# Nanobody design against a nuclear transport factor 2 family protein

The target is a nuclear transport factor 2 family protein from Cytophagales.

Target sequence: MSALAIQQTIETYINAYNNFDVEGMVAQLHPEIEFENVADGEITLSLKGLDAFKAQAQDATKYFTKREQKITQLTIVNNTAEAQLDYTAIVAIDLLNGLKAGDKLDLKGKSVFTFEDGKILKLQDYS

Starting nanobody, numbered sequentially along the chain: QVQLQESGGGLVQAGGSLRLSCAASGRTSRIVAIGWFRQAPGKEREFVATILGDGGSTYYTDSVKGRFTISRDNAKNTVYLQMNSLKPDDTAVYYCAAAVNVGTSFLSENGYHYWGQGTQVTVSS

This is the structural model for those sequences.
């Protein structure tokens, strides 16, 4: 898979994410997708397969009124890409950690994409 | 690290009540939601209830609505499950769980990273 095709797939996925377009996100994924969220060095969410990913992605849209990932750096080596990201969001509901509906989040993070058969096979989100 | 400890389980007659407690310790500022799950013998673990905010955002599985109430101590380290009108079908090991990722499903066990060891609830006829 060319570096250009990798970049275009990632940009399509992130645009879908930013627009709450779960079907657009799922369209970029391999049927055997493995997803991990890693926070402070711990895996806090782990999913396998399109059905599990879609269910989680659909539920996640309920908790934000706005969300945006911006790529600040993209490094592609073979079939793996590492994106440095600025993440912003506005929460839609109150949470136990003290966040209130309408509060803004500003975070830096990293996503690692592994490709197979022209699709994202593994996605690891780091924060 | 977050540690969770359940308490309050036991044997109760059908129609009776129990109150389960989930005490959280460690890096509790990371917790965005606390939920209760249960597993009956021979069944998959199922969602029971979750609390997301200080008293306004609660969700329940249909079979417990109107009978169970999830709540939080204002000291912010203990979550309760008040279980009223208990039925034999409520017999299970009850687990509390903590989610630390806002972008997860709070109605599915996959959204929860930290788990207690469980407390047995047995409802006799």
């Amino acid at each position: 898979m060319s570096a250009l095709a990798i970049q275009q797939t990632i940009e399509t996925y992130i645009n879908a994410y930013n627009n709450f377009d779960v079907e657009g996100m799922v369209a970029q994924l391999h049927p055997e997708i493995e997803f991990e969220n890693v926070a402070d060095g711990e895996i806090t969410l782990s999913l396998k397969g399109l059905d599990a990913f879609k269910a989680q992605a659909q539920d996640a849209t309920k908790y934000f009124t706005k969300r945006e990932q911006k790529i600040t750096q993209l490094t592609i080596v073979n079939n793996t890409a590492e994106a440095q990201l600025d993440y912003t969001a506005i929460v839609a509901i109150d949470l136990l950690n003290g966040l209130k509906a309408g509060d803004k989040l500003d975070l830096k993070g990293k996503s690692v994409f592994t490709f197979e058969d022209g699709k994202i096979l593994k996605l690891q989100d780091y924060s | 690290q977050v540690q969770l400890q359940e308490s309050g389980g036991g044997l109760v007659q059908a129609g009776g009540s129990l109150r389960l407690s989930c005490a959280a310790s460690g890096r509790t500022s990371r917790i965005v939601a606390i939920g209760w799950f249960r597993q009956a013998p021979g069944k998959e673990r199922e969602f029971v209830a979750t609390i997301l905010g200080d008293g306004g955002s609660t969700y329940y599985t249909d079979s417990v609505k109107g009978r169970f109430t999830i709540s939080r101590d204002n000291a912010k380290n203990t979550v309760y499950l008040q279980m009223n009108s208990l039925k034999p079908d409520d017999t299970a090991v009850y687990y509390c769980a903590a989610a630390v990722n806002v972008g997860t499903s709070f109605l599915s066990e996959n959204g929860y990273h930290y788990w207690g060891q469980g407390t047995q609830v047995t409802v006799s006829s």

Every structure and every effect on binding here is computed rather than measured.

## The target's strand and acidic edge

Is my colleague right that the binder with R27A and Y114R is predicted to bind more poorly than the starting design?

Result: No, predicted binding is comparable, and the starting design remains the running best. In CDR1, A27 gives up a salt bridge to target D40. In CDR3, R114 trades a hydrogen bond to target E42 for a salt bridge. Elsewhere, contacts form with target L95 and Y63, while binder V100 leaves target T44. These changes may cancel, or each may matter little.

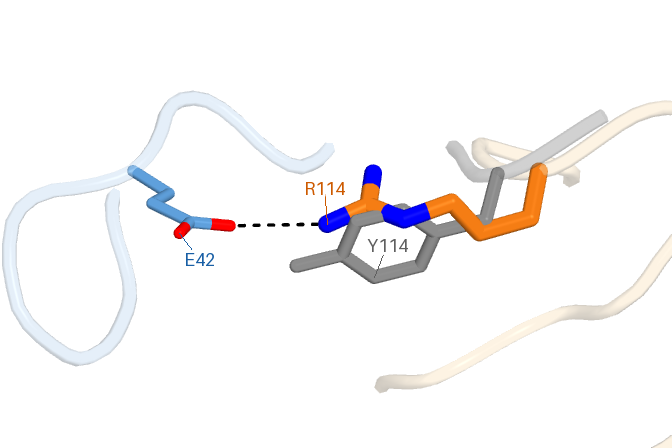
Y114R beside target E42, with the old side chain gray, the new one orange and target residues blue. Throughout, dashed lines are the polar contacts of just the one model drawn; the description keeps to bonds found in a majority of the models.

What would you expect S29R and N110D to do to binding strength, if anything?

Result: Probably nothing, by the prediction, and neither is kept. Binder position 29 in CDR1 only grazes target N97 as serine or arginine. In CDR3, D110 rests against target L47 as the similarly shaped asparagine does. Neither new charge finds a partner.

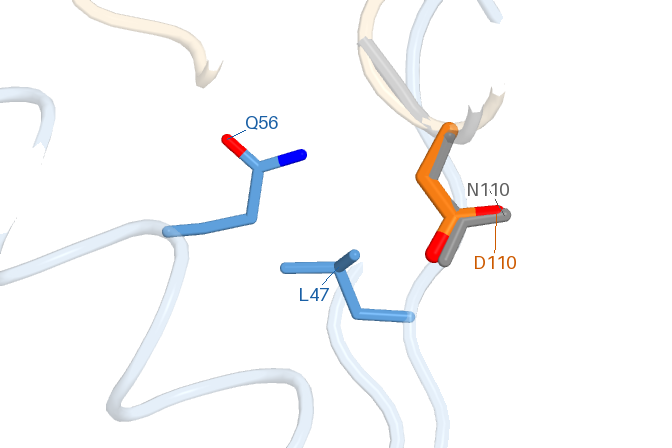
N110D with target L47 and Q56.

Do G53Y and H113F hurt or help predicted binding?

Result: They hurt, and are dropped. The variant cannot be placed reliably on the target, so only the old contacts offer clues. Binder G53 in CDR2 lies beside target D94, L95 and L96, where tyrosine may not fit. H113 in CDR3 lies against target T44 and hydrogen-bonds to the I43 backbone, a bond that phenylalanine's side chain cannot make.

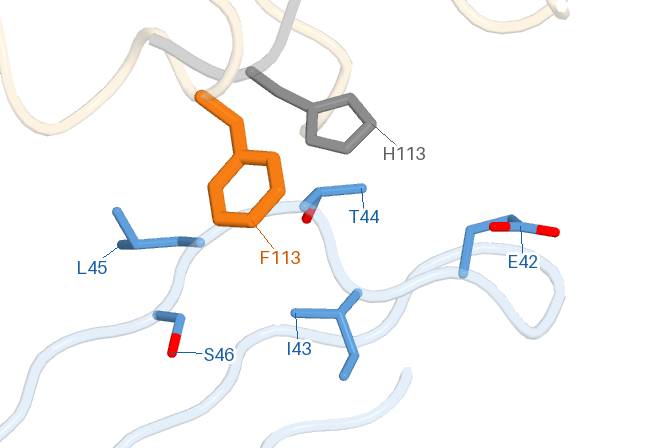
H113F beside the target stretch from E42 to S46.

I'm deciding whether to order the variant with R30T and Y114S. Is it predicted to bind better or worse than the running best?

Result: Worse, with no dependable bound arrangement, and it is set aside. Both original residues engage target E42, R30 in CDR1 through a salt bridge and Y114 through a hydrogen bond. Threonine and serine may be too short to reach it, though either replacement alone could be responsible.

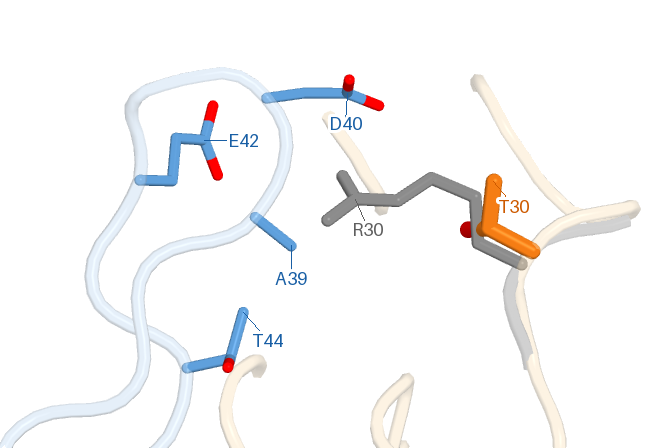
R30T with target A39, D40, E42 and T44.

## The target's loop and helix

After I34Y and S57F, is the binder expected to attach better than before?

Result: No, it is predicted to attach less well, and both are discarded. Binder I34 in CDR1 nestles against target L96, while S57 in CDR2 skims target I93 and D94. Aromatic rings might crowd this loop, but the variant's position is too uncertain to tell.

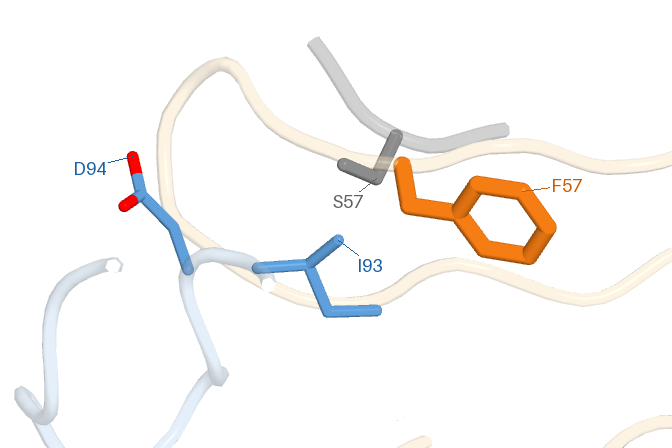
S57F near target I93 and D94.

Suppose G103Y and S105N were present. Would the model make this a poorer binder?

Result: Yes, a poorer one in the prediction, with no trustworthy placement, so neither stays. In CDR3, G103 sits close to target Q56, A60 and F64, and S105 hydrogen-bonds to Q56 and D59 on the helix. Larger side chains could push CDR3 away or spoil those bonds.

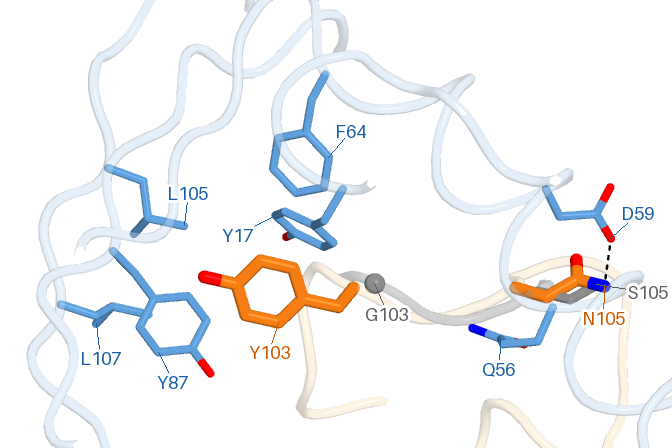
G103Y and S105N among target residues including Q56, D59 and F64.

My colleague thinks T104V lowers predicted binding relative to the running best. Is that so?

Result: No, computed binding is comparable, and the running best stands. Valine has threonine's shape without its hydroxyl, so this CDR3 residue loses its hydrogen bond to target Q56 and just brushes L45, Q56, A60 and Y63. Binder H113 gains contact with target E42. The lost bond appears dispensable.

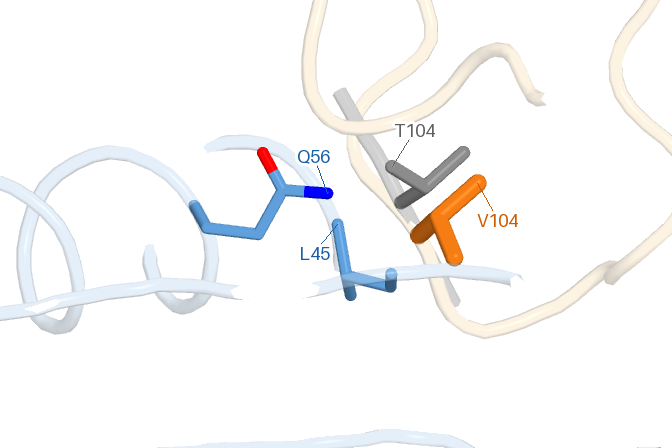
T104V with target L45 and Q56.

How would you expect G111D and H113Y to affect binding strength?

Result: They probably weaken it, according to the prediction, and are not kept. No reliable complex emerges. Binder G111 in CDR3 lies near target L45 and Q56, where aspartate adds bulk and charge. H113Y may disturb the bond to the target's I43 backbone. Both aromatic replacements of H113 accompany a glycine replacement, so histidine's own importance remains uncertain.

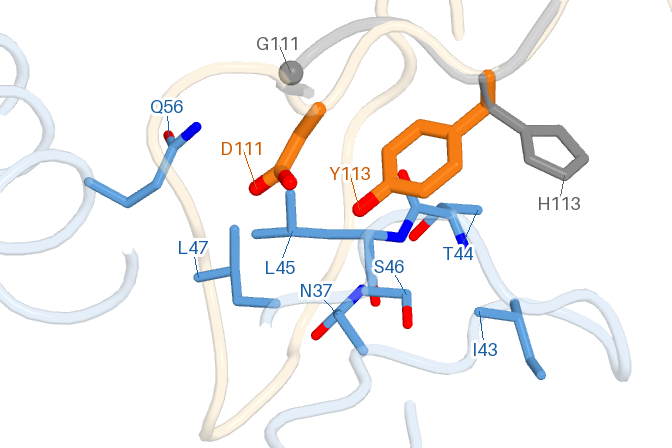
H113Y and G111D laid onto the earlier design's pose, near target N37, I43 to L47 and Q56.

## Around target L96

Say whether I31R and V32Y hurt or help modelled binding.

Result: They hurt, and are left behind. In CDR1, I31 and V32 make backbone-to-backbone hydrogen bonds with target N97 and L96, respectively, and V32 also leans on N97. Such bonds need close, well-aligned chains, which bigger side chains might prevent. The variant's placement is too doubtful to confirm this.

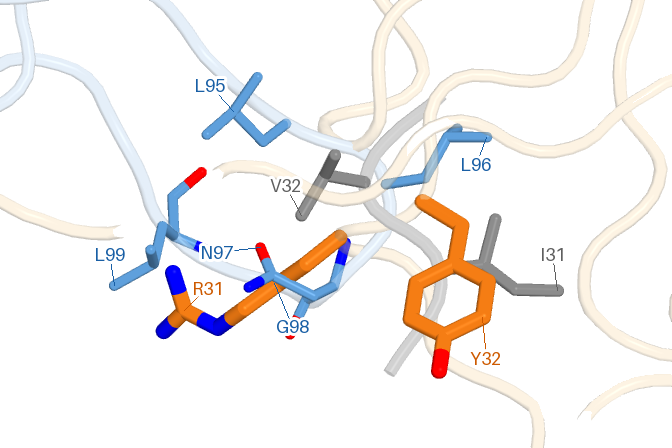
V32Y and I31R laid onto the earlier design's pose, beside target L95 to L99.

Before I order A33G with L52K, is that variant expected to bind better or worse than the running best?

Result: Worse; predicted binding drops, the docking becomes uncertain, and neither is retained. Binder L52 in CDR2 presses against target I93 and shares a backbone hydrogen bond with L96. Lysine would bring charge to a greasy contact. Glycine at CDR1 position 33 removes a methyl group near target L96 and might loosen the backbone.

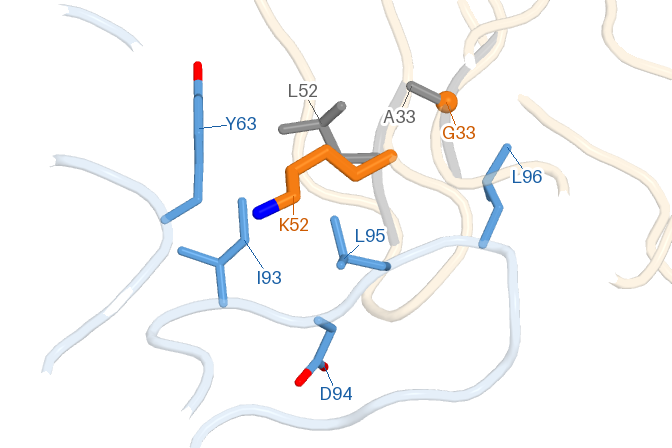
L52K and A33G laid onto the earlier design's pose, near target Y63 and I93 to L96.

Could you say whether, after I51L, the binder is predicted to attach better than before?

Result: Yes, it attaches better in the model, and this design becomes the running best. In CDR2, isoleucine hardly reaches target L96, whereas leucine settles against it. The two have the same size and branch at different points, so the gain from this lone replacement probably reflects a closer hydrophobic fit.

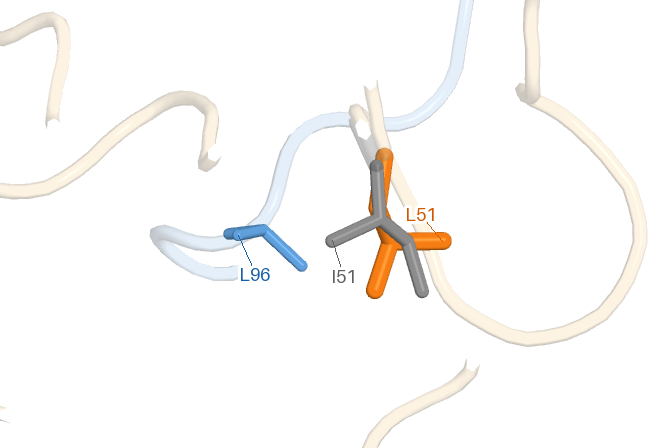
I51L beside target L96.

## The face around target Q56 and Y63

With G103V and S105H, would the predicted binding be poorer?

Result: Yes, far poorer in the prediction, and the I51L design remains the running best. The complex is too uncertain to read. Valine adds branching where binder G103 approaches target Q56, A60 and F64, and histidine puts a ring where S105 bonds to the helix. Crowding at either position is plausible.

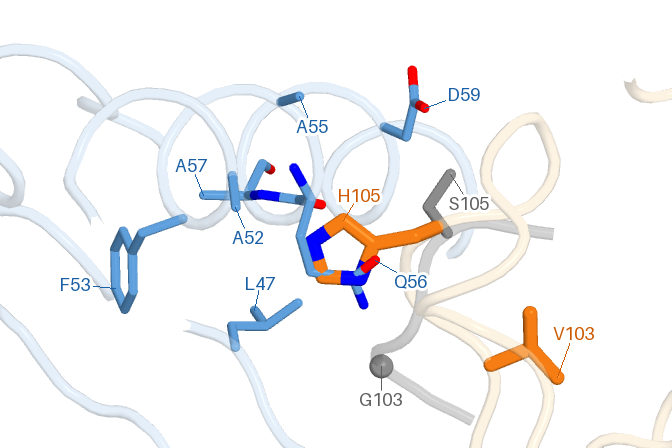
S105H and G103V laid onto the earlier design's pose, near target residues including Q56, A57 and D59.

Is it true, as my colleague thinks, that G103L with F106P is predicted to bind more poorly than the running best?

Result: Yes, predicted binding is far weaker, with no credible placement, and both are dropped. Proline removes the CDR3 ring that lies against target Y63 and L95, and it constrains the backbone. Every design enlarging binder G103 fares worse, which suggests limited room or a need for glycine's flexibility, although each carries another replacement.

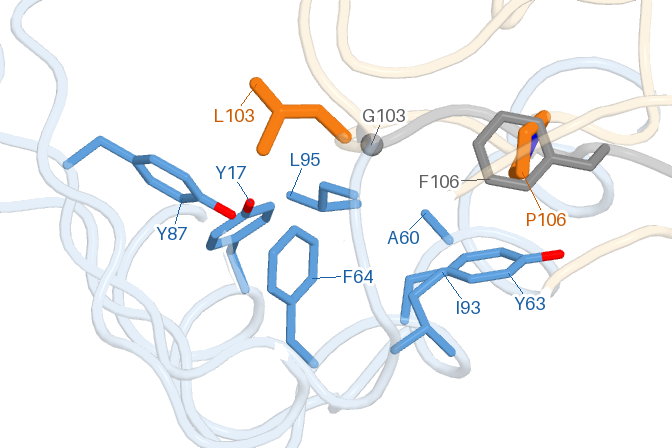
F106P and G103L among target residues including A60, Y63, F64 and L95.

Kindly let me know what you would expect R30S and V102I to do to binding.

Result: Probably nothing; the prediction is about level, and neither is adopted. In CDR3, I102 keeps valine's hydrophobic contacts with target F64 and L95. S30 loses the salt bridge to target E42, and binder N101 loses its hydrogen bonds to T44. R30 thus seems dispensable, which hints that Y114S matters more in the earlier pairing with R30T.

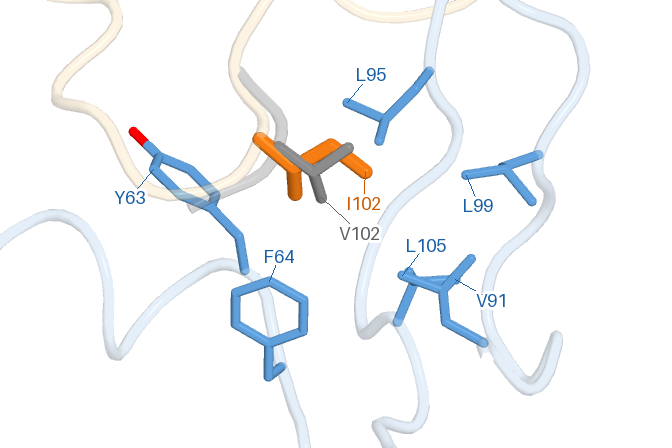
V102I among target residues including F64, V91 and L95.

Do Y59Q and F106Y hurt or help in the prediction?

Result: They help greatly, and both join I51L in the new running best. Binder Y59 in CDR2 only grazes target Y63, and glutamine there has no consistent contact. Y106 keeps phenylalanine's contacts with target Y63 and L95 while adding a hydroxyl. These contacts do not explain so large a gain, and neither replacement can be credited alone.

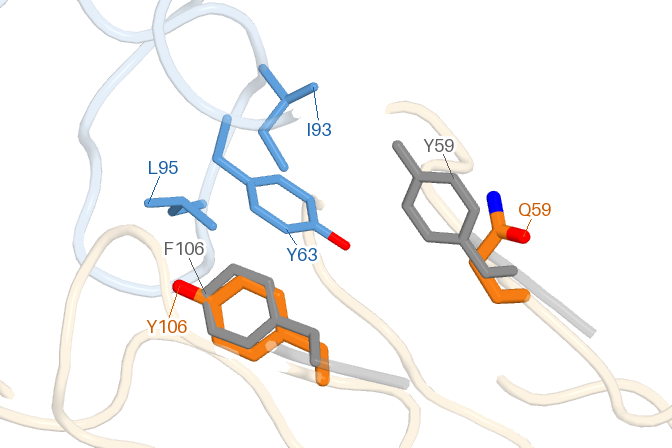
F106Y and Y59Q with target Y63, I93 and L95.

I might order the variant with T104V and L107K. Is it predicted to bind better or worse than the running best?

Result: Better; predicted binding improves, and both are carried into the new running best. Binder T104 by now touches target L45, Q56 and Y63 only lightly, as does valine. In CDR3, L107 has no lasting contact, and lysine sits near target K62, normally an unfavorable pairing of like charges. Binder Q59 gains a hydrogen bond to target Y63, while Y106 loses contact with L95.

The new bond may contribute, but the cause is unclear. T104V alone is neutral in the starting design, which does not settle its role here.

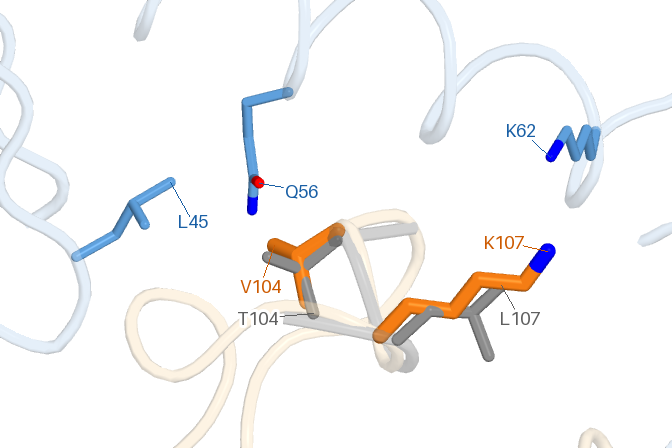
T104V and L107K with target L45, Q56 and K62.

After S29F and V104I, is the binder expected to attach better than before?

Result: No, about as before in the prediction, and the running best is unchanged. F29 merely brushes target N97, as serine does. I104 adds a faint touch on target A60, and binder S105 gains contact with Q56. The extra hydrophobic bulk seems to find little to grip.

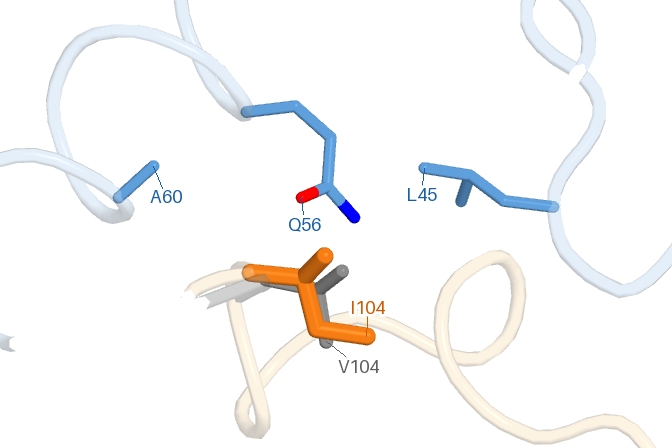
V104I with target L45, Q56 and A60.

## What this target wants from a binder

The best design overall carries I51L, Y59Q, T104V, F106Y and L107K. It is predicted to bind far better than the starting design, and its modelled interface is confident.

Final sequence: QVQLQESGGGLVQAGGSLRLSCAASGRTSRIVAIGWFRQAPGKEREFVATLLGDGGSTQYTDSVKGRFTISRDNAKNTVYLQMNSLKPDDTAVYYCAAAVNVGVSYKSENGYHYWGQGTQVTVSS

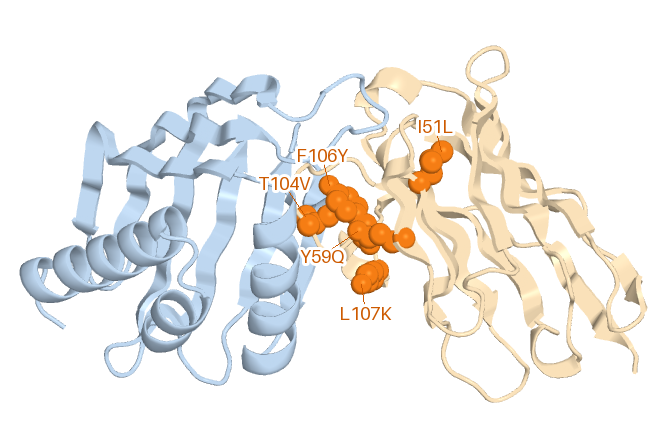
The final complex, with the target pale blue, the binder pale orange and side chains that differ from the start as orange spheres.

The predictions favor a close hydrophobic fit around the target's I93–N97 loop. Binder I34, L51 and framework R72 surround target L96, binder L52 meets I93 and L95, and the backbones of binder I31, V32 and L52 hydrogen-bond to the loop. Leucine at 51 is the only gain traced to a single replacement.

At and beside the target's helix, they favor valine or isoleucine at binder 102 against F64 and L95, glycine at 103, and a small hydrogen-bonding serine at 105 for D59. Target Y63 is best served by binder Y106 and Q59, which are introduced together. V104 and K107 likewise help as a pair.

Along the target's strand, they favor keeping polar partners: binder N101 for N37 and T44, and H113 and Y114 for E42. Binder V100 and N110 add contact with target T44 and L47.

Binder positions 29 and 104 tolerate varied side chains, and the starting salt bridges from R27 and R30 appear optional. The predictions disfavor bulk at binder glycines 53, 103 and 111, larger residues in the 31–34 stretch, charge at 52, proline at 106 and shortening Y114. Each of these warnings comes from paired replacements, so none is established for one position alone.